The starting design is a nanobody of 121 residues, modelled against L-rhamnose mutarotase from Alteromonadales with all three CDR loops touching the target. Every structure and effect described here is computed rather than measured.

Target sequence: MTHKRYCLALDLIDDPALIEQYLAFHTPDKAWPQITQNMREMGIVDMEIYHLGDRLFMIMETNEHYDPNAEPATPEGRAKSDEWEALMWQFQKPLPWAEEGQKWIEMNKIYDLKLALT

Starting binder sequence: EVKLVESGGGLVQPGGSLRLSCAASGRPVSALAMGWYRQTPGKQRDLVAGIIGAGYTKYGDSVKGRFTISRDNTKNTVYLQMNSLKPEDTAVYYCAAGRLGFVSVDKFRYWGQGTQVTVSS

In CDR1, Arg27 forms salt bridges with the target's Glu71 and Asp82. In CDR2, Ile52 and Tyr56 lie against the target's Trp89, Lys93 and Pro94. CDR3 places Arg99 beside the target's Glu71, and Phe102 in a hydrophobic patch rich in methionine.

## Mutant 1

In terms of predicted binding, Arg27His with Ile52Val and Gly53Val is a large step backward from the starting design, the first incumbent. The mutant cannot be placed reliably on the target. Histidine, short and mostly neutral, probably forfeits the arginine's salt bridges, but both valines also alter the surface facing the target's Trp89, so the causes cannot be separated.

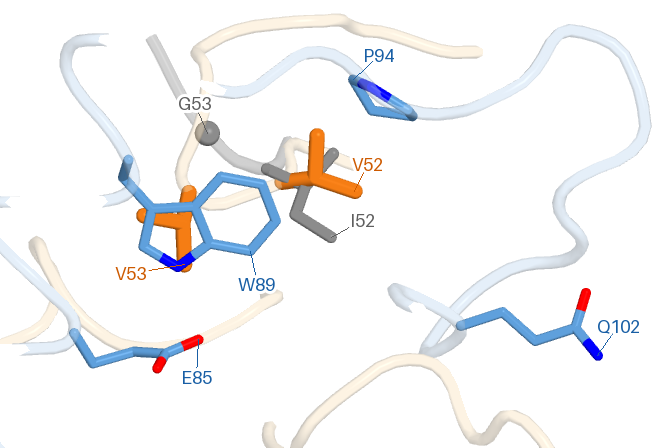
Ile52Val and Gly53Val laid onto the earlier pose, with old side chains gray, new ones orange, and target residues Glu85, Trp89, Pro94 and Gln102 blue. Dashes in these pictures mark polar contacts in a single prediction; some don't hold up in repeat predictions, and the text doesn't count them.

## Mutant 2

Lys58Asn is predicted to make the nanobody bind worse. The CDR2 lysine donates a hydrogen bond to the backbone of the target's Ala98. Asparagine may be too short to do so, although the mutant yields no dependable structure to confirm this.

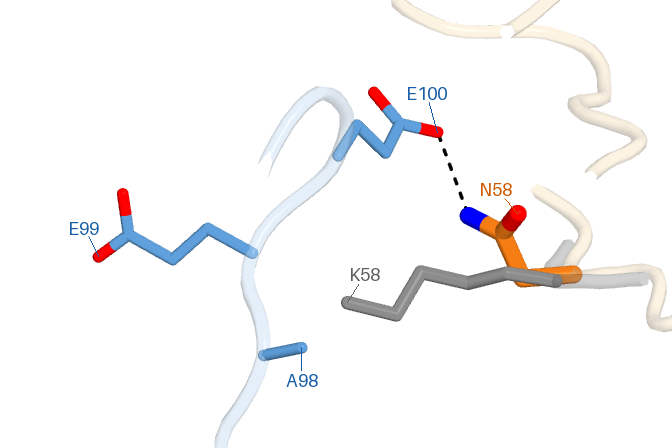
Lys58Asn beside target Ala98, Glu99 and Glu100.

## Mutant 3

In this binder, Phe102Val, Ser104Val and Arg109Tyr together reduce predicted binding. In the incumbent's CDR3, Phe102 nestles among the target's Met39, Ile44, Met47 and Met58, Ser104 grazes its Trp104, and Arg109 rests on its Asn69. The mutant's placement is uncertain, but valine plausibly underfills the space the ring occupies.

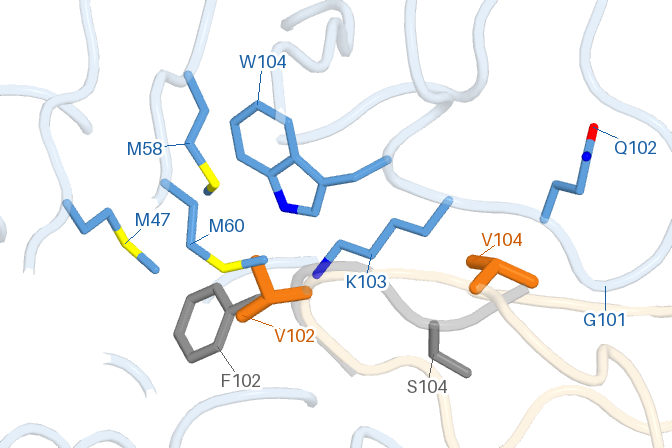
Phe102Val and Ser104Val with target Met47, Met58, Met60 and Trp104.

## Mutant 4

Gly53Leu is a major setback for predicted binding. This CDR2 glycine just brushes the target's Trp89, and with leucine no convincing complex emerges. The loop may lack room for a bulky side chain here, or may need a backbone conformation that glycine adopts more readily.

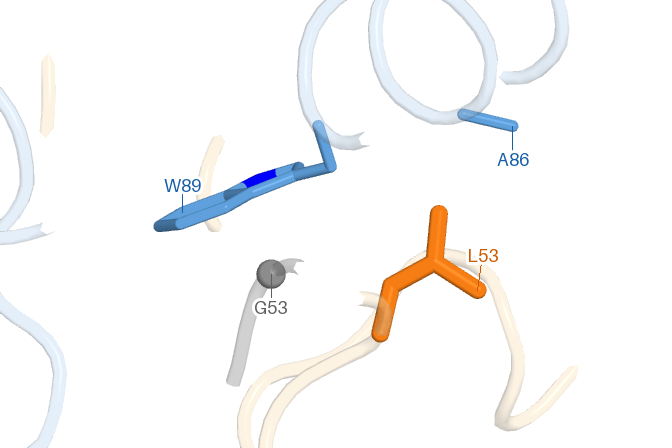
Gly53Leu near target Ala86 and Trp89.

## Mutant 5

Val105Gly is predicted to make the nanobody bind better, and is carried forward into the new incumbent. The contacts do not explain the gain: valine skims the target's Gln102, and glycine merely skims its Asn69. Removing a β-branched side chain may let CDR3 settle more comfortably.

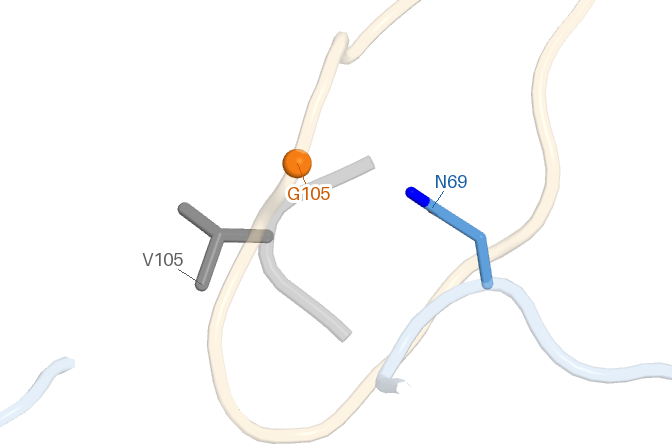
Val105Gly near target Asn69, with the old binder laid onto the new pose.

## Mutant 6

Combining Ile52Leu, Phe102Ala and Gly105Arg sharply reduces modelled binding and leaves the pose unresolved. In the incumbent, Ile52 contacts the target's Trp89 and Pro94, and Phe102 now also reaches its Met60 and Trp104. Alanine would leave much of that hydrophobic patch uncovered, though reshaping residue 52 or losing the newly gained glycine may also contribute.

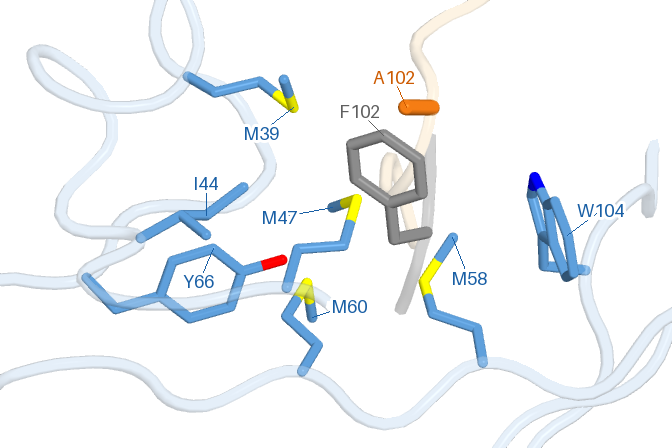
Phe102Ala laid onto the earlier pose, among target Ile44, Met47, Met58, Met60 and Trp104.

## Mutant 7

In terms of computed binding, Gly55Ile is a step backward from the incumbent. This CDR2 glycine has no persistent target contact and the mutant has no trustworthy pose, so contacts offer no explanation. Isoleucine may strain the turn of the loop.

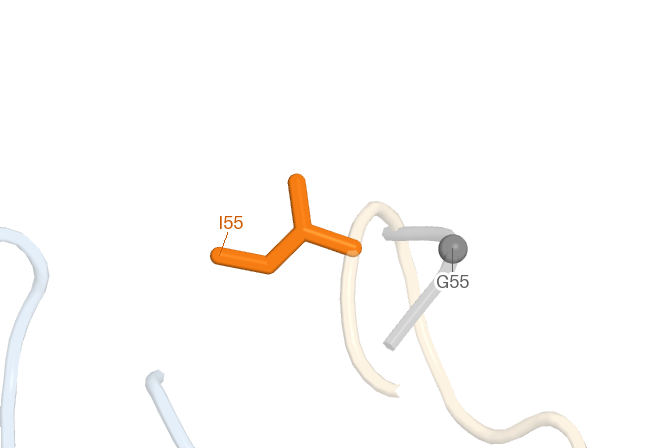
Gly55Ile laid onto the earlier pose, with no target residue close enough to draw.

## Mutant 8

Ala54Val, Arg99Tyr and Phe102Val are together expected to make the nanobody bind much worse. Ala54 only grazes the target's Trp89, whereas Arg99 pairs with its Glu71 and hydrogen-bonds to the backbone of its Asn69 and Ala70. The mutant finds no clear placement, perhaps because CDR3 gives up a charged anchor and a hydrophobic one at once.

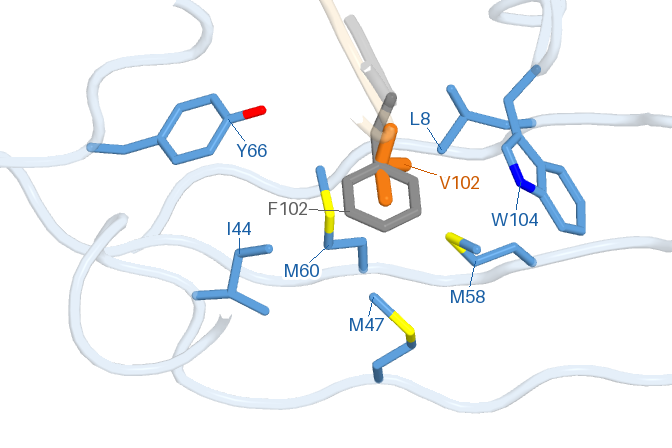
Phe102Val among target Leu8, Ile44, Met47, Met58, Met60 and Trp104.

## Mutant 9

In this binder, Tyr56Ile reduces predicted binding. The CDR2 tyrosine spreads across the target's Trp89, Lys93 and Pro94, while the mutant's pose is uncertain. Since isoleucine is amply hydrophobic, the result suggests that this surface prefers the reach and flat face of a ring.

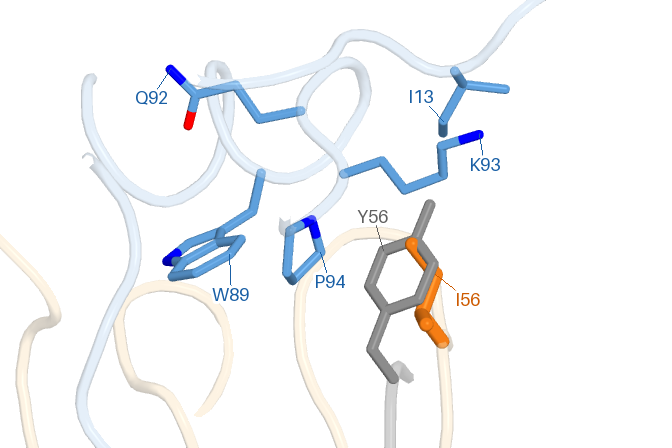
Tyr56Ile facing target Ile13, Trp89, Lys93 and Pro94.

## Mutant 10

For predicted binding, the combination of Ile52Leu, Tyr56Gln and Gly101Asp falls far behind the incumbent, and no reliable complex is obtained. The first two replacements alter side chains that cover the target's Trp89 and Pro94. The third adds a charge where CDR3 passes its Lys103 and Trp104. Either poorer packing or the cost of burying polar groups could be responsible.

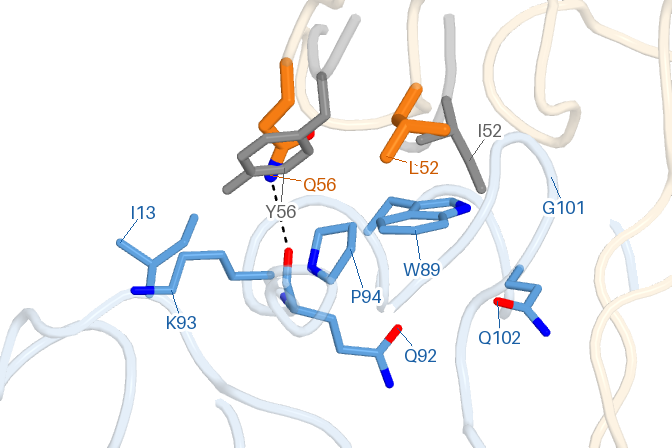
Tyr56Gln and Ile52Leu with target Ile13, Trp89, Lys93 and Pro94.

## Mutant 11

Arg27Gln, Ser30Tyr and Val103Ile are predicted to make the nanobody bind far worse. Glutamine removes the charge facing the target's Glu71 and Asp82. Tyrosine adds bulk where Ser30 brushes its Ala86 and Trp89, and isoleucine enlarges a residue already against its Tyr6. Without a credible pose, lost charge and crowding both remain possible causes.

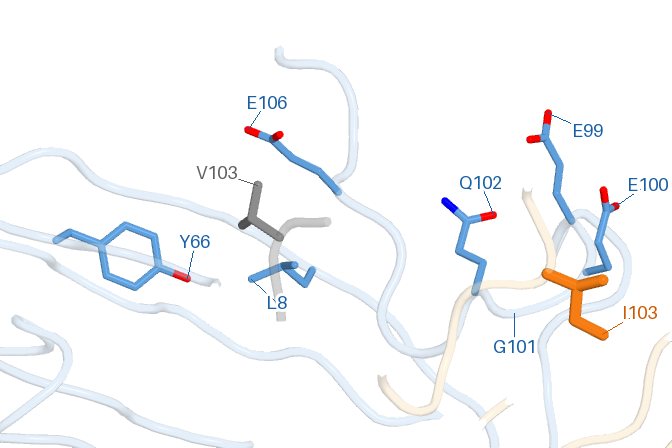
Val103Ile laid onto the earlier pose, with target residues including Leu8, Tyr66 and Gln102.

## Mutant 12

Gly101Leu does not appreciably alter predicted binding, and is not retained. The CDR3 glycine lightly touches the target's Lys103 and Trp104, whereas leucine leans on its Pro68. Meanwhile, the binder's Arg99 loses its hydrogen bond to the backbone of the target's Asn69, so gain and loss may cancel.

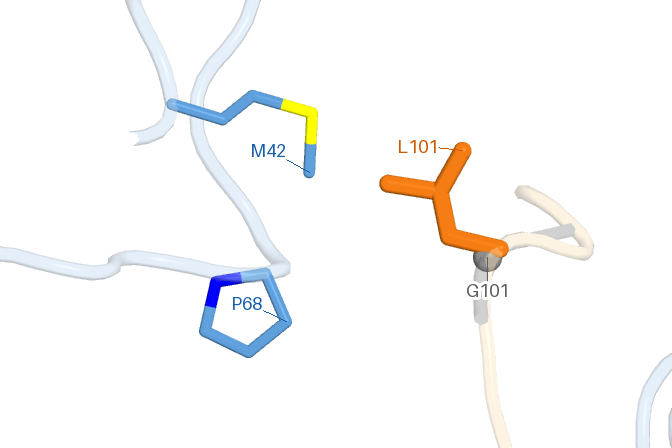
Gly101Leu beside target Met42 and Pro68.

## Mutant 13

In terms of predicted binding, Tyr56Phe with Ser104Asn and Phe108Tyr is a large improvement over the incumbent, and all three are carried forward. Phe56 keeps a ring on the target's Lys93 and Pro94 and exchanges its Trp89 for Ile13, a nonpolar neighbour that may suit the loss of the hydroxyl. Asn104 grazes the target's Tyr6 and Pro68, where serine has no lasting contact, and Tyr108 stays against its Glu100.

The binder's Arg99 also shifts, leaving the backbone of the target's Asn69 and Ala70 to engage Ser81, Asp82 and Glu85 on a target helix. No single replacement can be credited.

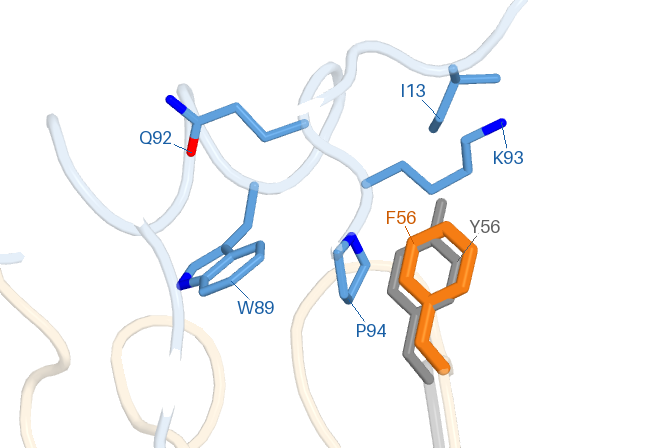
Tyr56Phe with target Ile13, Trp89, Lys93 and Pro94.

## Mutant 14

Arg27Lys, Asp106Lys and Tyr108Glu are together predicted to make the nanobody bind much worse. Lys27 keeps the salt bridge to the target's Asp82 but not to Glu71. Lys106 loses the aspartate's packing and backbone hydrogen bond with the target's Asn69, and Glu108 parts from its Glu100, possibly through charge repulsion. The pose shifts, and despite some new CDR3 contacts, the binder's Pro28 and Ala31 lose their hold on the helix.

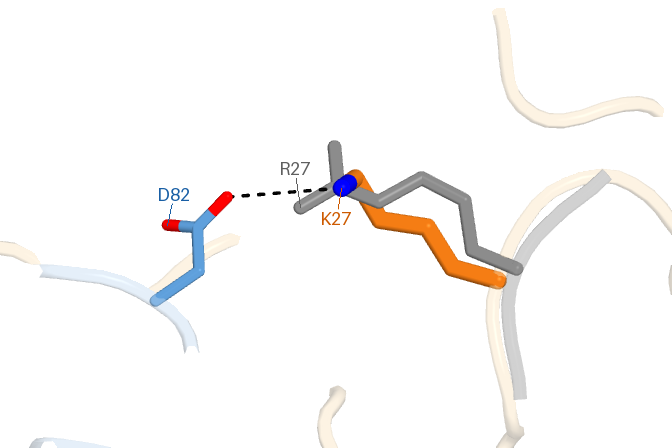
Arg27Lys near target Asp82, with the old binder laid onto the new pose.

## Mutant 15

On its own, Arg27Lys greatly reduces predicted binding. Lysine preserves the salt bridges to the target's Glu71 and Asp82, but no longer packs against Asp82. The binder's Ala31 loses contact with the target's Glu85, and Arg99 moves from the target's Ser81 back toward Asn69. Charge alone thus seems insufficient, and arginine's longer reach and flat guanidinium group probably matter too.

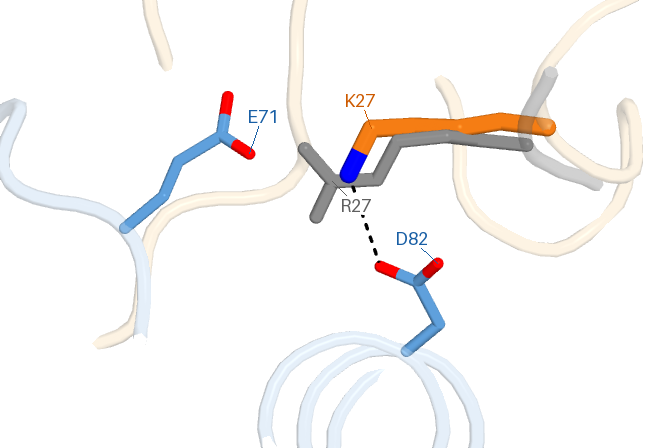
Arg27Lys with target Glu71 and Asp82.

## Mutant 16

In modelled binding, Arg27Gln with Gly53Arg and Gly101Ala is a long step backward, with no well-defined complex. The mutant removes the charge paired with the target's Glu71 and Asp82 and adds bulk beside its Trp89. These seem likelier causes than alanine at binder position 101, where even leucine is tolerated in an earlier incumbent.

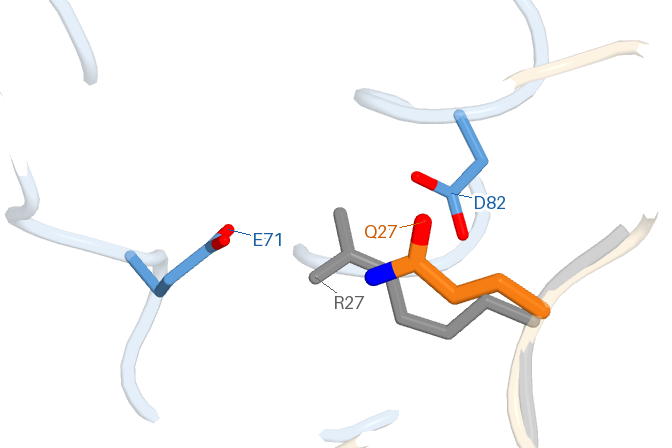
Arg27Gln laid onto the earlier pose, beside target Glu71 and Asp82.

## Mutant 17

Arg99Tyr is expected to make the nanobody bind far worse. Tyrosine still hydrogen-bonds to the target's Ser81 and lies against Glu85, but cannot reproduce the salt bridges with Asp82 and Glu85. The binder's Phe102 and Val103 also lose contact with the target's Met42 and Leu8, respectively. A new hydrogen bond from binder Tyr110 to target Glu71 apparently cannot compensate, suggesting that this acidic helix favors a positive partner.

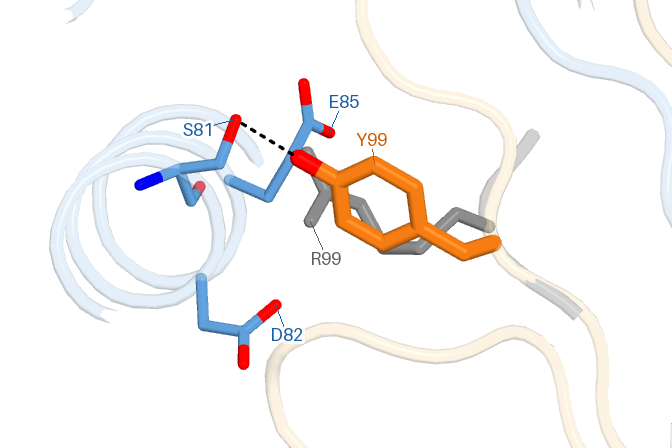
Arg99Tyr against target Ser81, Asp82 and Glu85.

## Mutant 18

In this binder, Ser30Asp, Ala31Leu and Phe56Leu together severely reduce predicted binding, and the placement becomes doubtful. Ser30 skims the target's Ala86 and Trp89, and Ala31 fits against its Asp82 and Glu85. Aspartate could be repelled by this acidic helix, and leucine could crowd it. Phe56Leu additionally removes the ring from the target's Ile13, Lys93 and Pro94.

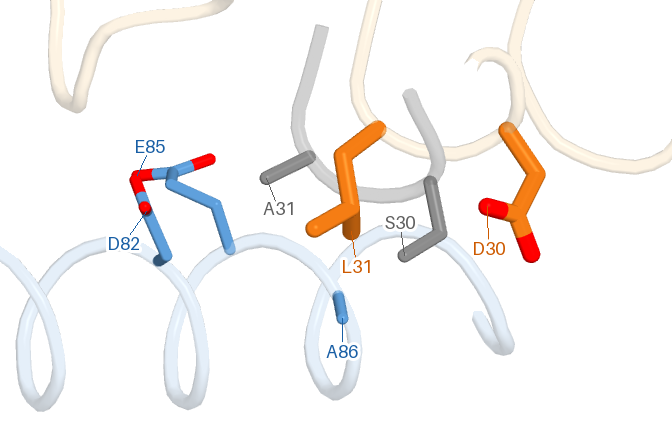
Ala31Leu and Ser30Asp beside target Asp82, Glu85 and Ala86.

## The resulting design and the target's preferences

The best design is mutant 13, which carries Tyr56Phe, Ser104Asn, Val105Gly and Phe108Tyr. It is predicted to bind far better than the starting design, although confidence in its modelled interface is only moderate.

Final binder sequence: EVKLVESGGGLVQPGGSLRLSCAASGRPVSALAMGWYRQTPGKQRDLVAGIIGAGFTKYGDSVKGRFTISRDNTKNTVYLQMNSLKPEDTAVYYCAAGRLGFVNGDKYRYWGQGTQVTVSS

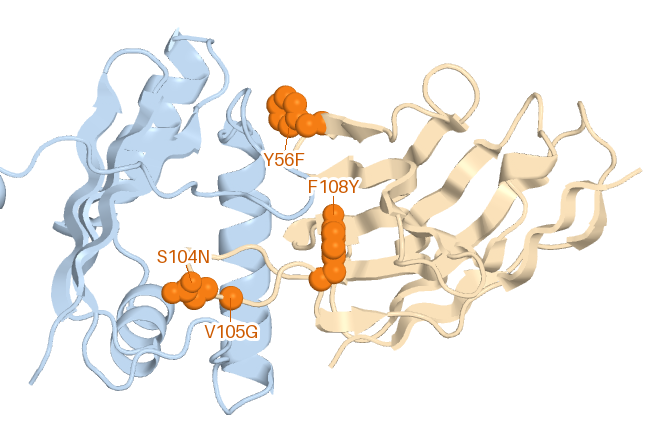
The final complex, with the target pale blue, the binder pale orange, and side chains that differ from the start as orange spheres.

The predictions favor arginine at binder positions 27 and 99, facing the acidic surface formed by the target's Glu71, Asp82 and Glu85. Lysine at the first and tyrosine at the second are both costly. They also favor an aromatic ring at position 56, over the target's Lys93 and Pro94. Phenylalanine at 102 appears to suit the methionine-rich patch, although its smaller substitutes occur only alongside other replacements.

Around these anchors, predicted binding benefits from glycine at 105, and from Phe56, Asn104 and Tyr108 as a set. The changes to avoid are bulky side chains in place of the binder's Gly53 and Gly55, shortening Lys58 where it reaches the target backbone, and, more tentatively, added bulk or negative charge where CDR1 meets the acidic helix.